How a nanobody might recognise the cysteine protease Prp

The most distinctive residue of this site is a cysteine, lying on a helix and surrounded by a mostly greasy surface. It belongs to the ribosomal processing cysteine protease Prp from Clostridia, our target. The binder is a nanobody, which reaches the target with three loops, CDR1, CDR2 and CDR3. No laboratory measurement stands behind these notes: structures and outcomes alike are computed. Whether any of these designs really binds is unknown.

Target sequence: MTEITVFLKGGKPIGFDAHGHTGYAECGEDIVCAAVSAITQTAAMGVSELVRCPAALEIKYGGLYLMLEKTVKGSKLQQAELILGTMLLGLRSVEQDYSDYLKLTEREV
Starting nanobody: QVQLVESGGGLVQAGGSLRLSCAASGFTSSIRFVYWYRQAPGKEREWVAAIVIRNGNTRYADSVKGRFTISRDNAKNTVYLQMNSLKPEDTAVYYCNVIELSLLRPAGQYWGQGTQVTVSA

In silico complex, binder last:
């Protein structure tokens, strides 16, 4: 099972922490792993490469961790929140159909 | 498959300069982020600098802002850390860290073996 925590501030997504393995299928054939990987990594690319938003980005516990820096405000913050909100929509849809392999938690910070 | 080699460390007097190199081999355009970390004896590894490969955006730890510069040479697949105005507190093993985003697999992380930097008073 993969566990993803999405961190919220004022109800808006500002980061996430993904860890564990989906365990749907063998490595290289795991469509749930591929979906989660593509969704989370695309969000990280959008925040860092398109918005140019300052964020901590790390590999923790075998998974991707991203957190916007506290100094981020205004237009960059709004754009990063939109990207992470789109990520959250995608992850919710995967969890709905594959809840044995993905657990999504939203946590206000 | 991904190999990282740090170089450029050594012994230098306080106030001096060094340039560290992180040369990458065996990997492709899926490398997205490169970091420098350091670890002093008896301390935890700490982040120093970061560069976003595609757009050149950089970030620095407060302790090194204004003294250190991270940069990339696209032709050589090499990332540099220019360290100026070195202090004895900068003494550490410096590590290159690379994050690879391949989309259809979990994000990848690779570390070099480290290069020693020693700053004498």
């Amino acid at each position: 099972m993969t566990e993803i925590t999405v961190f919220l501030k004022g109800g808006k997504p500002i980061g996430f922490d993904a860890h564990g393995h989906t365990g749907y299928a063998e490595c290289g054939e795991d469509i749930v792993c591929a979906a989660v990987s593509a969704i989370t990594q695309t969000a990280a690319m959008g925040v860092s490469e398109l918005v140019r938003c300052p964020a901590a980005l790390e590999i923790k516990y075998g998974g991707l961790y991203l957190m916007l820096e506290k100094t981020v405000k205004g237009s960059k913050l709004q754009q990063a929140e939109l990207i992470l909100g789109t990520m959250l929509l995608g992850l919710r849809s995967v969890e709905q159909d594959y809840s044995d392999y993905l657990k999504l938690t939203e946590r206000e910070v | 498959q991904v190999q990282l080699v740090e170089s450029g460390g050594g012994l230098v007097q306080a106030g001096g300069s060094l340039r560290l190199s992180c040369a990458a081999s065996g990997f492709t355009s899926s490398i997205r982020f490169v970091y420098w970390y350091r670890q002093a004896p008896g301390k935890e590894r700490e982040w120093v600098a970061a560069i976003v490969i595609r757009n050149g955006n950089t970030r620095y730890a407060d302790s090194v802002k204004g003294r250190f510069t991270i940069s990339r040479d696209n032709a050589k697949n090499t990332v540099y850390l220019q360290m100026n105005s070195l202090k004895p507190e900068d003494t550490a093993v410096y590590y290159c860290n690379v994050i690879e985003l391949s989309l259809l697999r979990p994000a990848g992380q690779y570390w070099g073996q480290g290069t020693q930097v020693t700053v004498s008073a």

Residues are numbered sequentially along each chain. The cysteine is the target's C33. Its helical neighbours include A34, A38, Q41, A44 and M45, with S48 and E49 further along. Strand residues L57, I59 and L64 add more greasy surface, while R52, P54 and E69 sit in loops. In the starting model, the binder's CDR3 covers the cysteine and the helix: P106 lies against C33, and L101 and L103 against Q41 and M45. CDR1 and CDR2 hold the charged side, with R32 paired to E49 and R59 to E69. Each candidate below changes the running best, and it helps to guess the result before reading on.

The first candidate is F33S/N57L. In the starting design, F33 in CDR1 lies against the target's S48 and L57, while N57 in CDR2 makes only light contact with R52. Should F33S/N57L be made, recognition of the target is predicted to deteriorate, so the starting design stays the running best. S33 has no steady contact left, although L57 of the binder now rests on the target's R52 and P54. The likely reason is that a small polar serine cannot replace the greasy surface of phenylalanine, but the two mutations are not separated here.

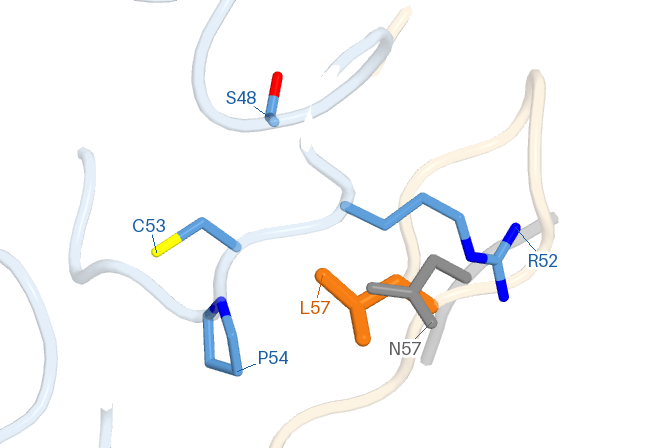
The N57L mutation with the target's S48, R52, C53 and P54; the old side chain is gray, the new one orange and the target blue. Each close-up shows one of several predicted models, with close polar atoms joined by dashes; only those that persist from model to model count as bonds in the text.

Next comes R32Y/A107N. R32 in CDR1 forms a salt bridge with the target's E49, and A107 in CDR3 lightly touches Q41, I59 and L64. My guess, following the prediction, is that R32Y/A107N weakens binding, and by a large margin; the running best is unchanged. The model cannot place this variant with confidence, so there are no new contacts to read. Tyrosine has no positive charge to offer E49, which may be part of the trouble, but the share of A107N is unknown.

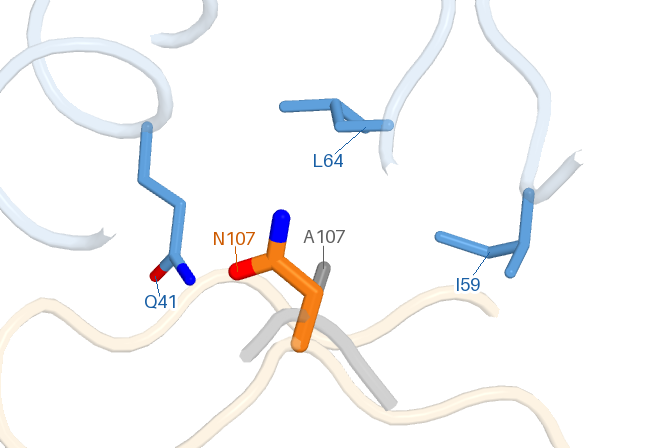
The A107N mutation, laid onto the earlier design's pose, with the target's Q41, I59 and L64.

The next candidate is L101F, a single mutation in CDR3. L101 rests against the target's Q41 and M45. Introducing L101F into the binder is predicted to raise its affinity for the target, and the mutation is carried forward. F101 keeps both old contacts and adds A44, L57 and L64, reaching from the helix to the strands. The probable reason is size: the larger aromatic ring covers more of a greasy surface.

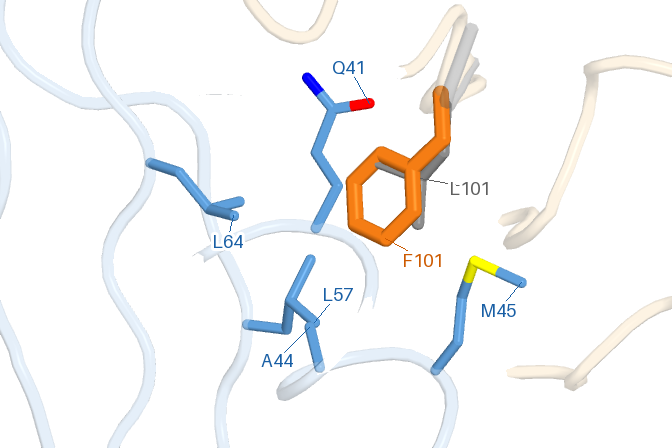
The L101F mutation with the target's Q41, A44, M45, L57 and L64.

With F101 in place, consider R32N/R105T. R32 now lies against the target's M45 as well as pairing with E49. R105 in CDR3 contacts Q41 through its backbone, by a hydrogen bond. Should R32N/R105T be made, recognition is predicted to deteriorate, and the running best stays. N32 only grazes M45 and E49, whereas T105 keeps the backbone hydrogen bond to Q41. An uncharged asparagine cannot form the salt bridge, so position 32 is the likelier source of the loss, though the pair was tested together.

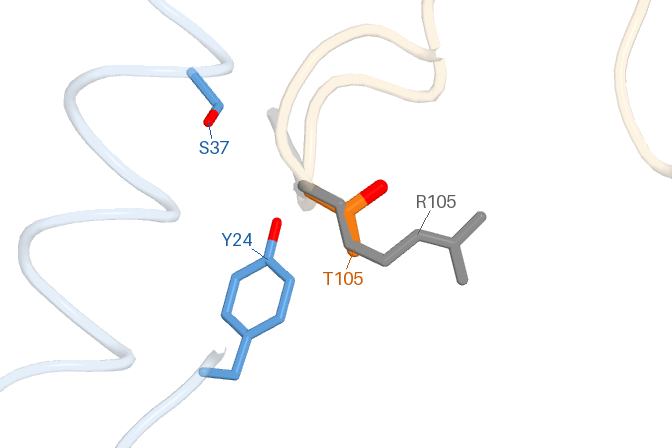
The R105T mutation with the target's Y24 and S37.

R105A takes position 105 alone. The old arginine's one listed contact is that backbone hydrogen bond to the target's Q41. My guess, from the prediction, is that R105A leaves binding unchanged, at least roughly, and it is not carried forward. A105 keeps the bond to Q41 and its backbone gains another to S37. Since the arginine side chain had no listed contact of its own, trimming it probably costs little.

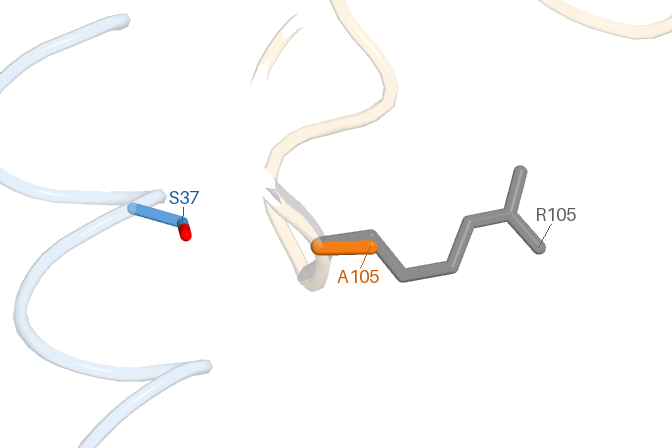
The R105A mutation with the target's S37.

V52T/F101L changes CDR2 and CDR3 together. V52 lightly touches the target's S48 and E49, while F101 covers Q41, A44, M45, L57 and L64. Introducing V52T/F101L into the binder is predicted to lower its affinity for the target, so F101 and V52 both stay. T52 touches the same two residues as before. L101 retains only Q41 and M45, and the binder's I99 loses its contact with I59. The smaller side chain at 101 probably leaves greasy surface uncovered, which agrees with the single mutation L101F seen earlier, though V52T may also contribute.

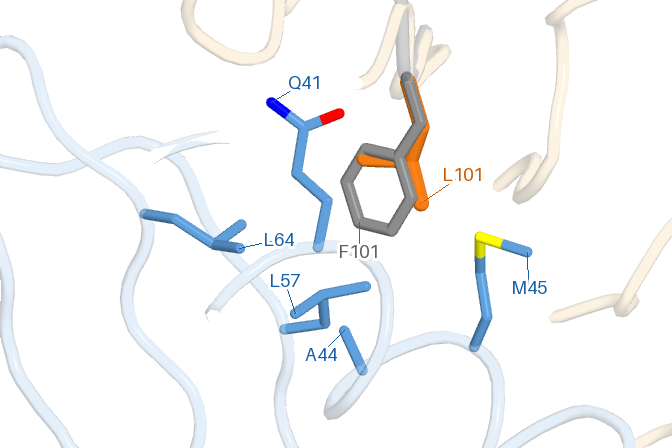
The F101L mutation with the target's Q41, A44, M45, L57 and L64.

L103N/L104K places polar groups at the middle of CDR3. L103 exchanges a backbone-to-backbone hydrogen bond with the target's A38, makes another from its backbone to Q41, and rests its side chain on Q41. L104 lightly touches A34 and S37. Should L103N/L104K be made, recognition is predicted to deteriorate severely, and the running best is kept. No reliable placement emerges for the variant. A likely reason is that an amide and a positive charge suit this greasy stretch of helix poorly, but the two effects cannot be told apart.

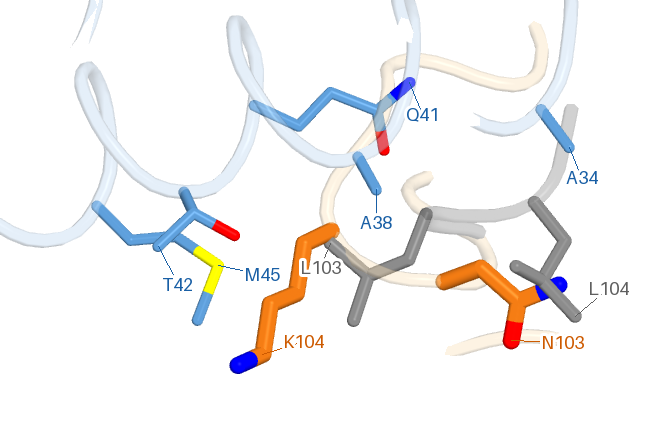
The L103N and L104K mutations, laid onto the earlier design's pose, with the target's A34, A38, Q41, T42 and M45.

F33Q returns to CDR1 with one mutation. F33 still lies against the target's S48 and L57. My guess, again following the prediction, is that F33Q weakens binding, and greatly; F33 stays. Q33 still rests on L57 but loses S48. Glutamine is polar and lacks the aromatic ring, so it probably makes a poorer partner for this surface, although one lost contact seems a modest explanation for so large a drop.

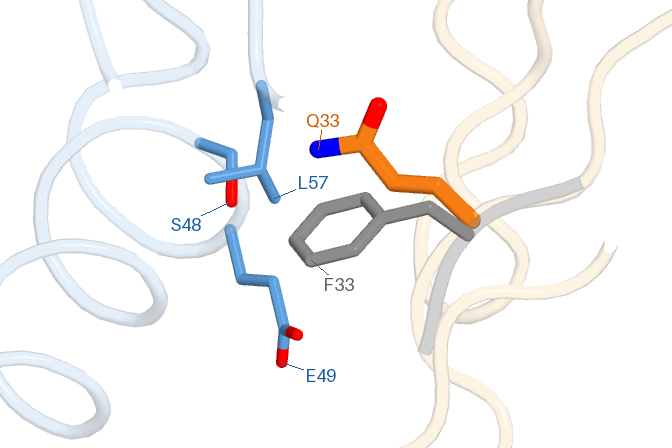
The F33Q mutation with the target's S48, E49 and L57.

F33Y/R105L keeps a ring at position 33. F33 has the contacts just described, and R105 has its backbone hydrogen bond to the target's Q41. Introducing F33Y/R105L into the binder is predicted to lower its affinity for the target, and neither mutation is kept. Y33 touches S48, E49 and L57 and forms a hydrogen bond with E49, and L105 keeps the bond to Q41. New contacts also appear from V52 to E49, and from A107 and Q109 to I59. Against these, Y35 loses its hydrogen bond to the backbone of L57, N55 loses one to the backbone of E49, and R54 no longer rests on E49. Those losses may outweigh the gains; the contacts do not show which mutation is responsible.

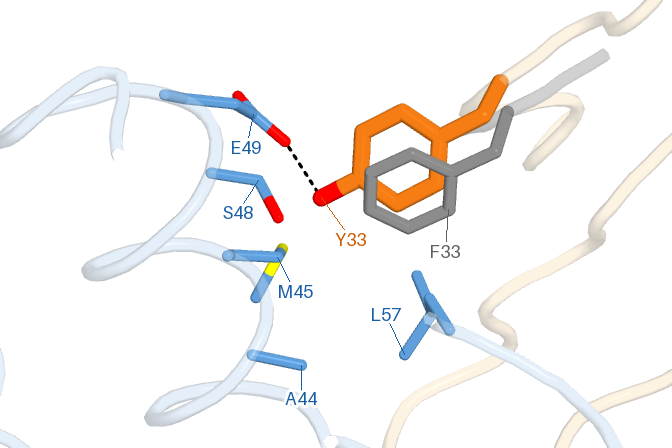
The F33Y mutation with the target's A44, M45, S48, E49 and L57.

Y35M/N55V changes two side chains that make polar contacts. In the running best, Y35 in CDR1 bonds to the backbone of the target's L57. N55 in CDR2 bonds to the backbone of E49 and rests on R52. Should Y35M/N55V be made, recognition is predicted to improve, and both mutations are carried forward. M35 only brushes L57, while V55 lies against E49 and R52. Elsewhere, V52 settles on S48, N57 bonds to the backbone of R52 and R59 gains contact with A55, while L103 no longer rests on Q41. The added CDR2 contacts may repay the lost hydrogen bonds, but neither mutation can take the credit alone.

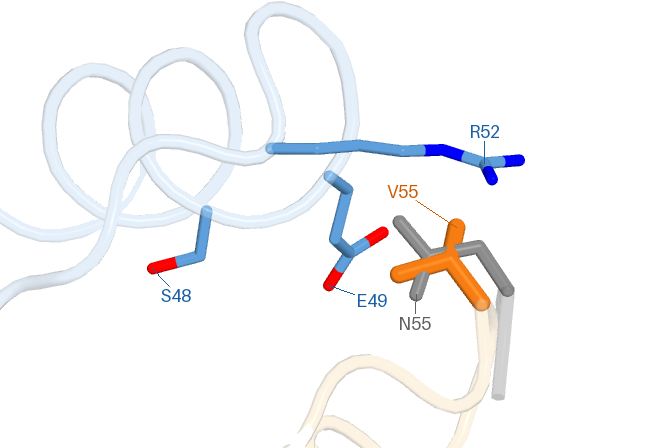
The N55V mutation with the target's S48, E49 and R52.

F33Y now appears alone, in the new running best. F33 lies against the target's S48 and L57. My guess, based on the prediction, is that F33Y leaves binding about unchanged, and phenylalanine remains. Y33 keeps both contacts and adds a hydrogen bond to S48. Tyrosine preserves the aromatic ring, which probably explains why it is tolerated; the extra bond brings no clear gain.

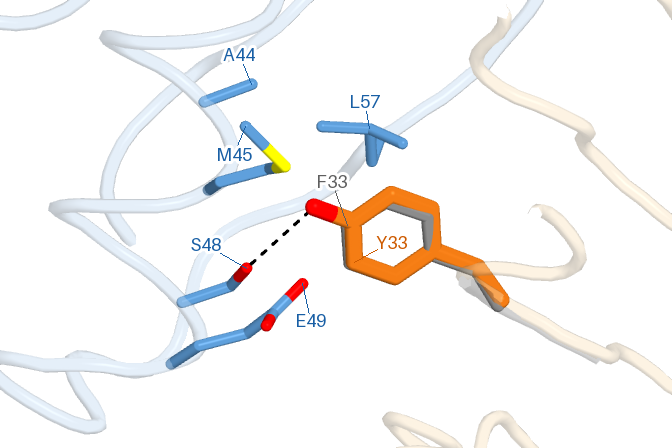
The F33Y mutation with the target's A44, M45, S48, E49 and L57.

S102E/L103F alters two neighbours in CDR3. S102 makes a backbone hydrogen bond to the target's Q41, and L103 bonds through its backbone to both A38 and Q41. Introducing S102E/L103F into the binder is predicted to lower its affinity for the target by a wide margin, so the running best stands. The variant cannot be placed with confidence. The added charge and bulk may disturb this close backbone pairing, but the model cannot say which matters more.

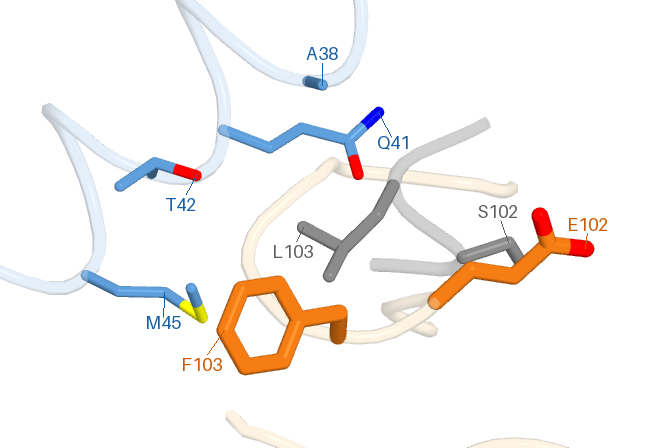
The L103F and S102E mutations, laid onto the earlier design's pose, with the target's A38, Q41, T42 and M45.

F33Y/R105A joins two positions already met. F33 rests on the target's S48 and L57, and R105 bonds through its backbone to Q41. Should F33Y/R105A be made, recognition is predicted to continue nearly unaltered, and the pair is not adopted. Y33 again adds a hydrogen bond to S48, and the backbone of A105 reaches S37 as well as Q41. The ring and the backbone contact both survive, which probably accounts for the small effect.

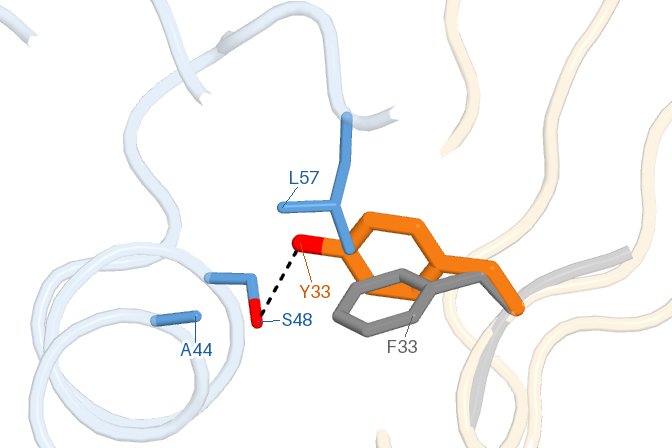
The F33Y mutation with the target's A44, S48 and L57.

N57D puts a negative charge in CDR2. N57 lies against the target's R52 and its side chain bonds to that residue's backbone. My guess, in line with the prediction, is that N57D leaves binding about unchanged, so N57 stays. D57 still rests on R52 and now forms a salt bridge with it, while the backbone of R105 gains a hydrogen bond to S37. The new charge pairing probably does little more than replace the old hydrogen bond.

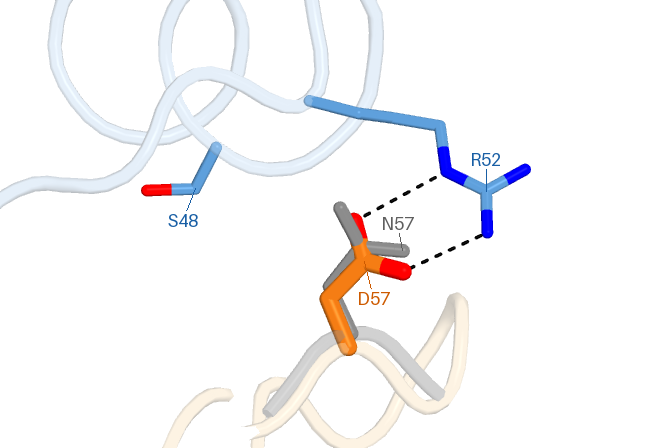
The N57D mutation with the target's S48 and R52.

R59F removes a charge from CDR2. R59 forms a salt bridge with the target's E69, bonds to the backbone of A55, and lies against P54, A55, A56 and E69. Introducing R59F into the binder is predicted to lower its affinity for the target, and R59 is retained. F59 touches only R52 and P54. The binder's R32 also loses its salt bridge with E49, and F33 its contact with S48. I31 gains M45, V52 moves from S48 to E49, and N57 bonds to the backbone of S48. The simplest inference is that phenylalanine cannot answer the negative charge of E69.

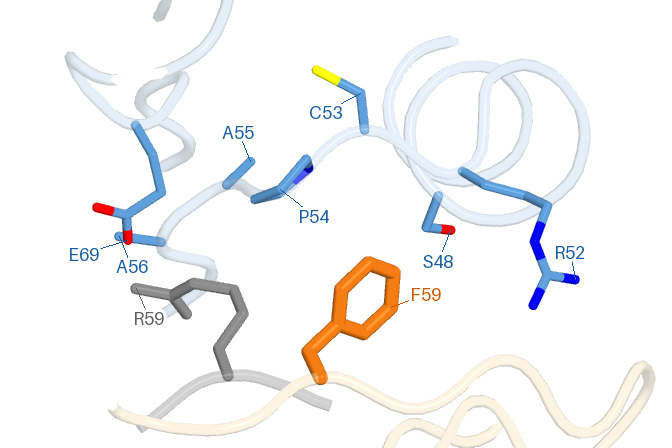
The R59F mutation with the target's S48, R52, C53, P54, A55, A56 and E69.

R105A is now tried alone in the newer running best. R105 has the same backbone hydrogen bond to the target's Q41. Should R105A be made, recognition is predicted to continue about unaltered, and the arginine stays. A105 makes that same bond. As before, the arginine side chain seems to contribute little.

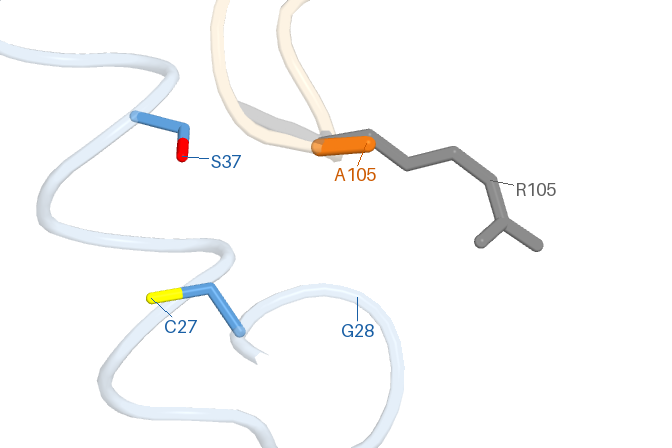
The R105A mutation with the target's C27, G28 and S37.

L103I keeps a greasy side chain in CDR3. L103 bonds through its backbone to the target's A38 and Q41. My guess, as the prediction has it, is that L103I leaves binding about unchanged, and leucine is kept. I103 preserves both backbone contacts and rests on A38. R105 gains contact with C27, while L104 loses A34. Isoleucine matches leucine in size and greasiness, which probably explains the near tie.

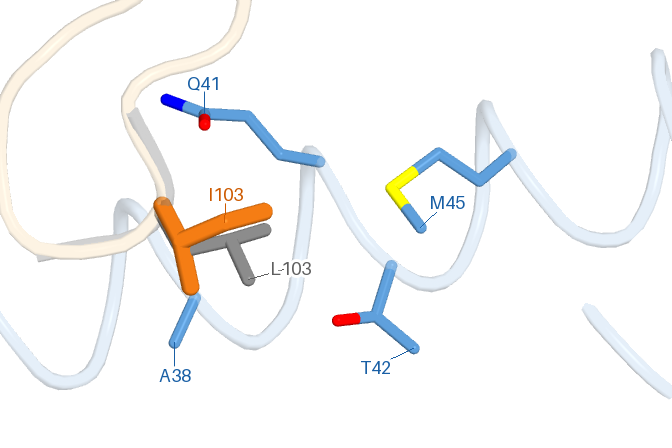
The L103I mutation with the target's A38, Q41, T42 and M45.

The overall best is therefore the starting design with L101F, Y35M and N55V, predicted to bind better than the start.

Best design: QVQLVESGGGLVQAGGSLRLSCAASGFTSSIRFVMWYRQAPGKEREWVAAIVIRVGNTRYADSVKGRFTISRDNAKNTVYLQMNSLKPEDTAVYYCNVIEFSLLRPAGQYWGQGTQVTVSA

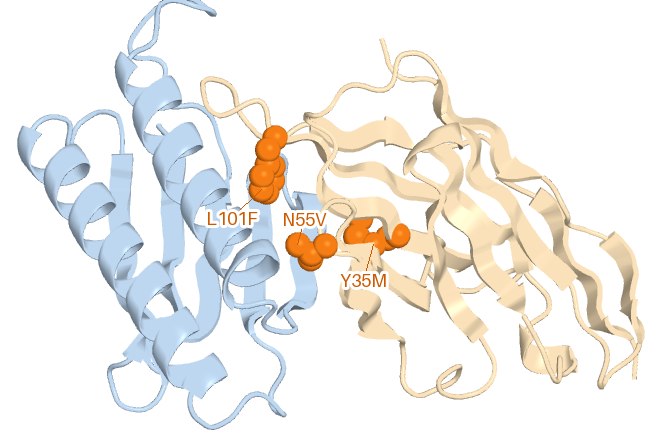
The whole final complex, with the target pale blue, the binder pale orange and the side chains that differ from the start as orange spheres.

What does this target want from a binder? The predictions favor a large aromatic side chain at 101, over the greasy patch formed by A44, M45 and L64 beside Q41. They favor an aromatic ring at 33 as well: phenylalanine and tyrosine serve about equally, while glutamine costs a great deal. At 103 a greasy, aliphatic residue suits the helix, with leucine and isoleucine nearly level; the asparagine and phenylalanine variants fared badly, but each came with a second mutation.

Around this greasy core, the target's acidic residues call for positive charge. R59 opposite E69 is supported by a single mutation. R32 opposite E49 is likely important too, though both of its replacements were tested in pairs. At 57, asparagine and aspartate both suit R52. Valine at 55 and methionine at 35 are favored together, their separate shares unknown. Position 105 is the freest, since alanine is tolerated there and the contact with Q41 comes from the backbone.

The things to avoid are losing the ring at 33, shrinking the side chain at 101, and giving up the positive charge at 59. It also seems wise, with less certainty, to keep new charges away from 102 and 104, where CDR3 runs close along the helix.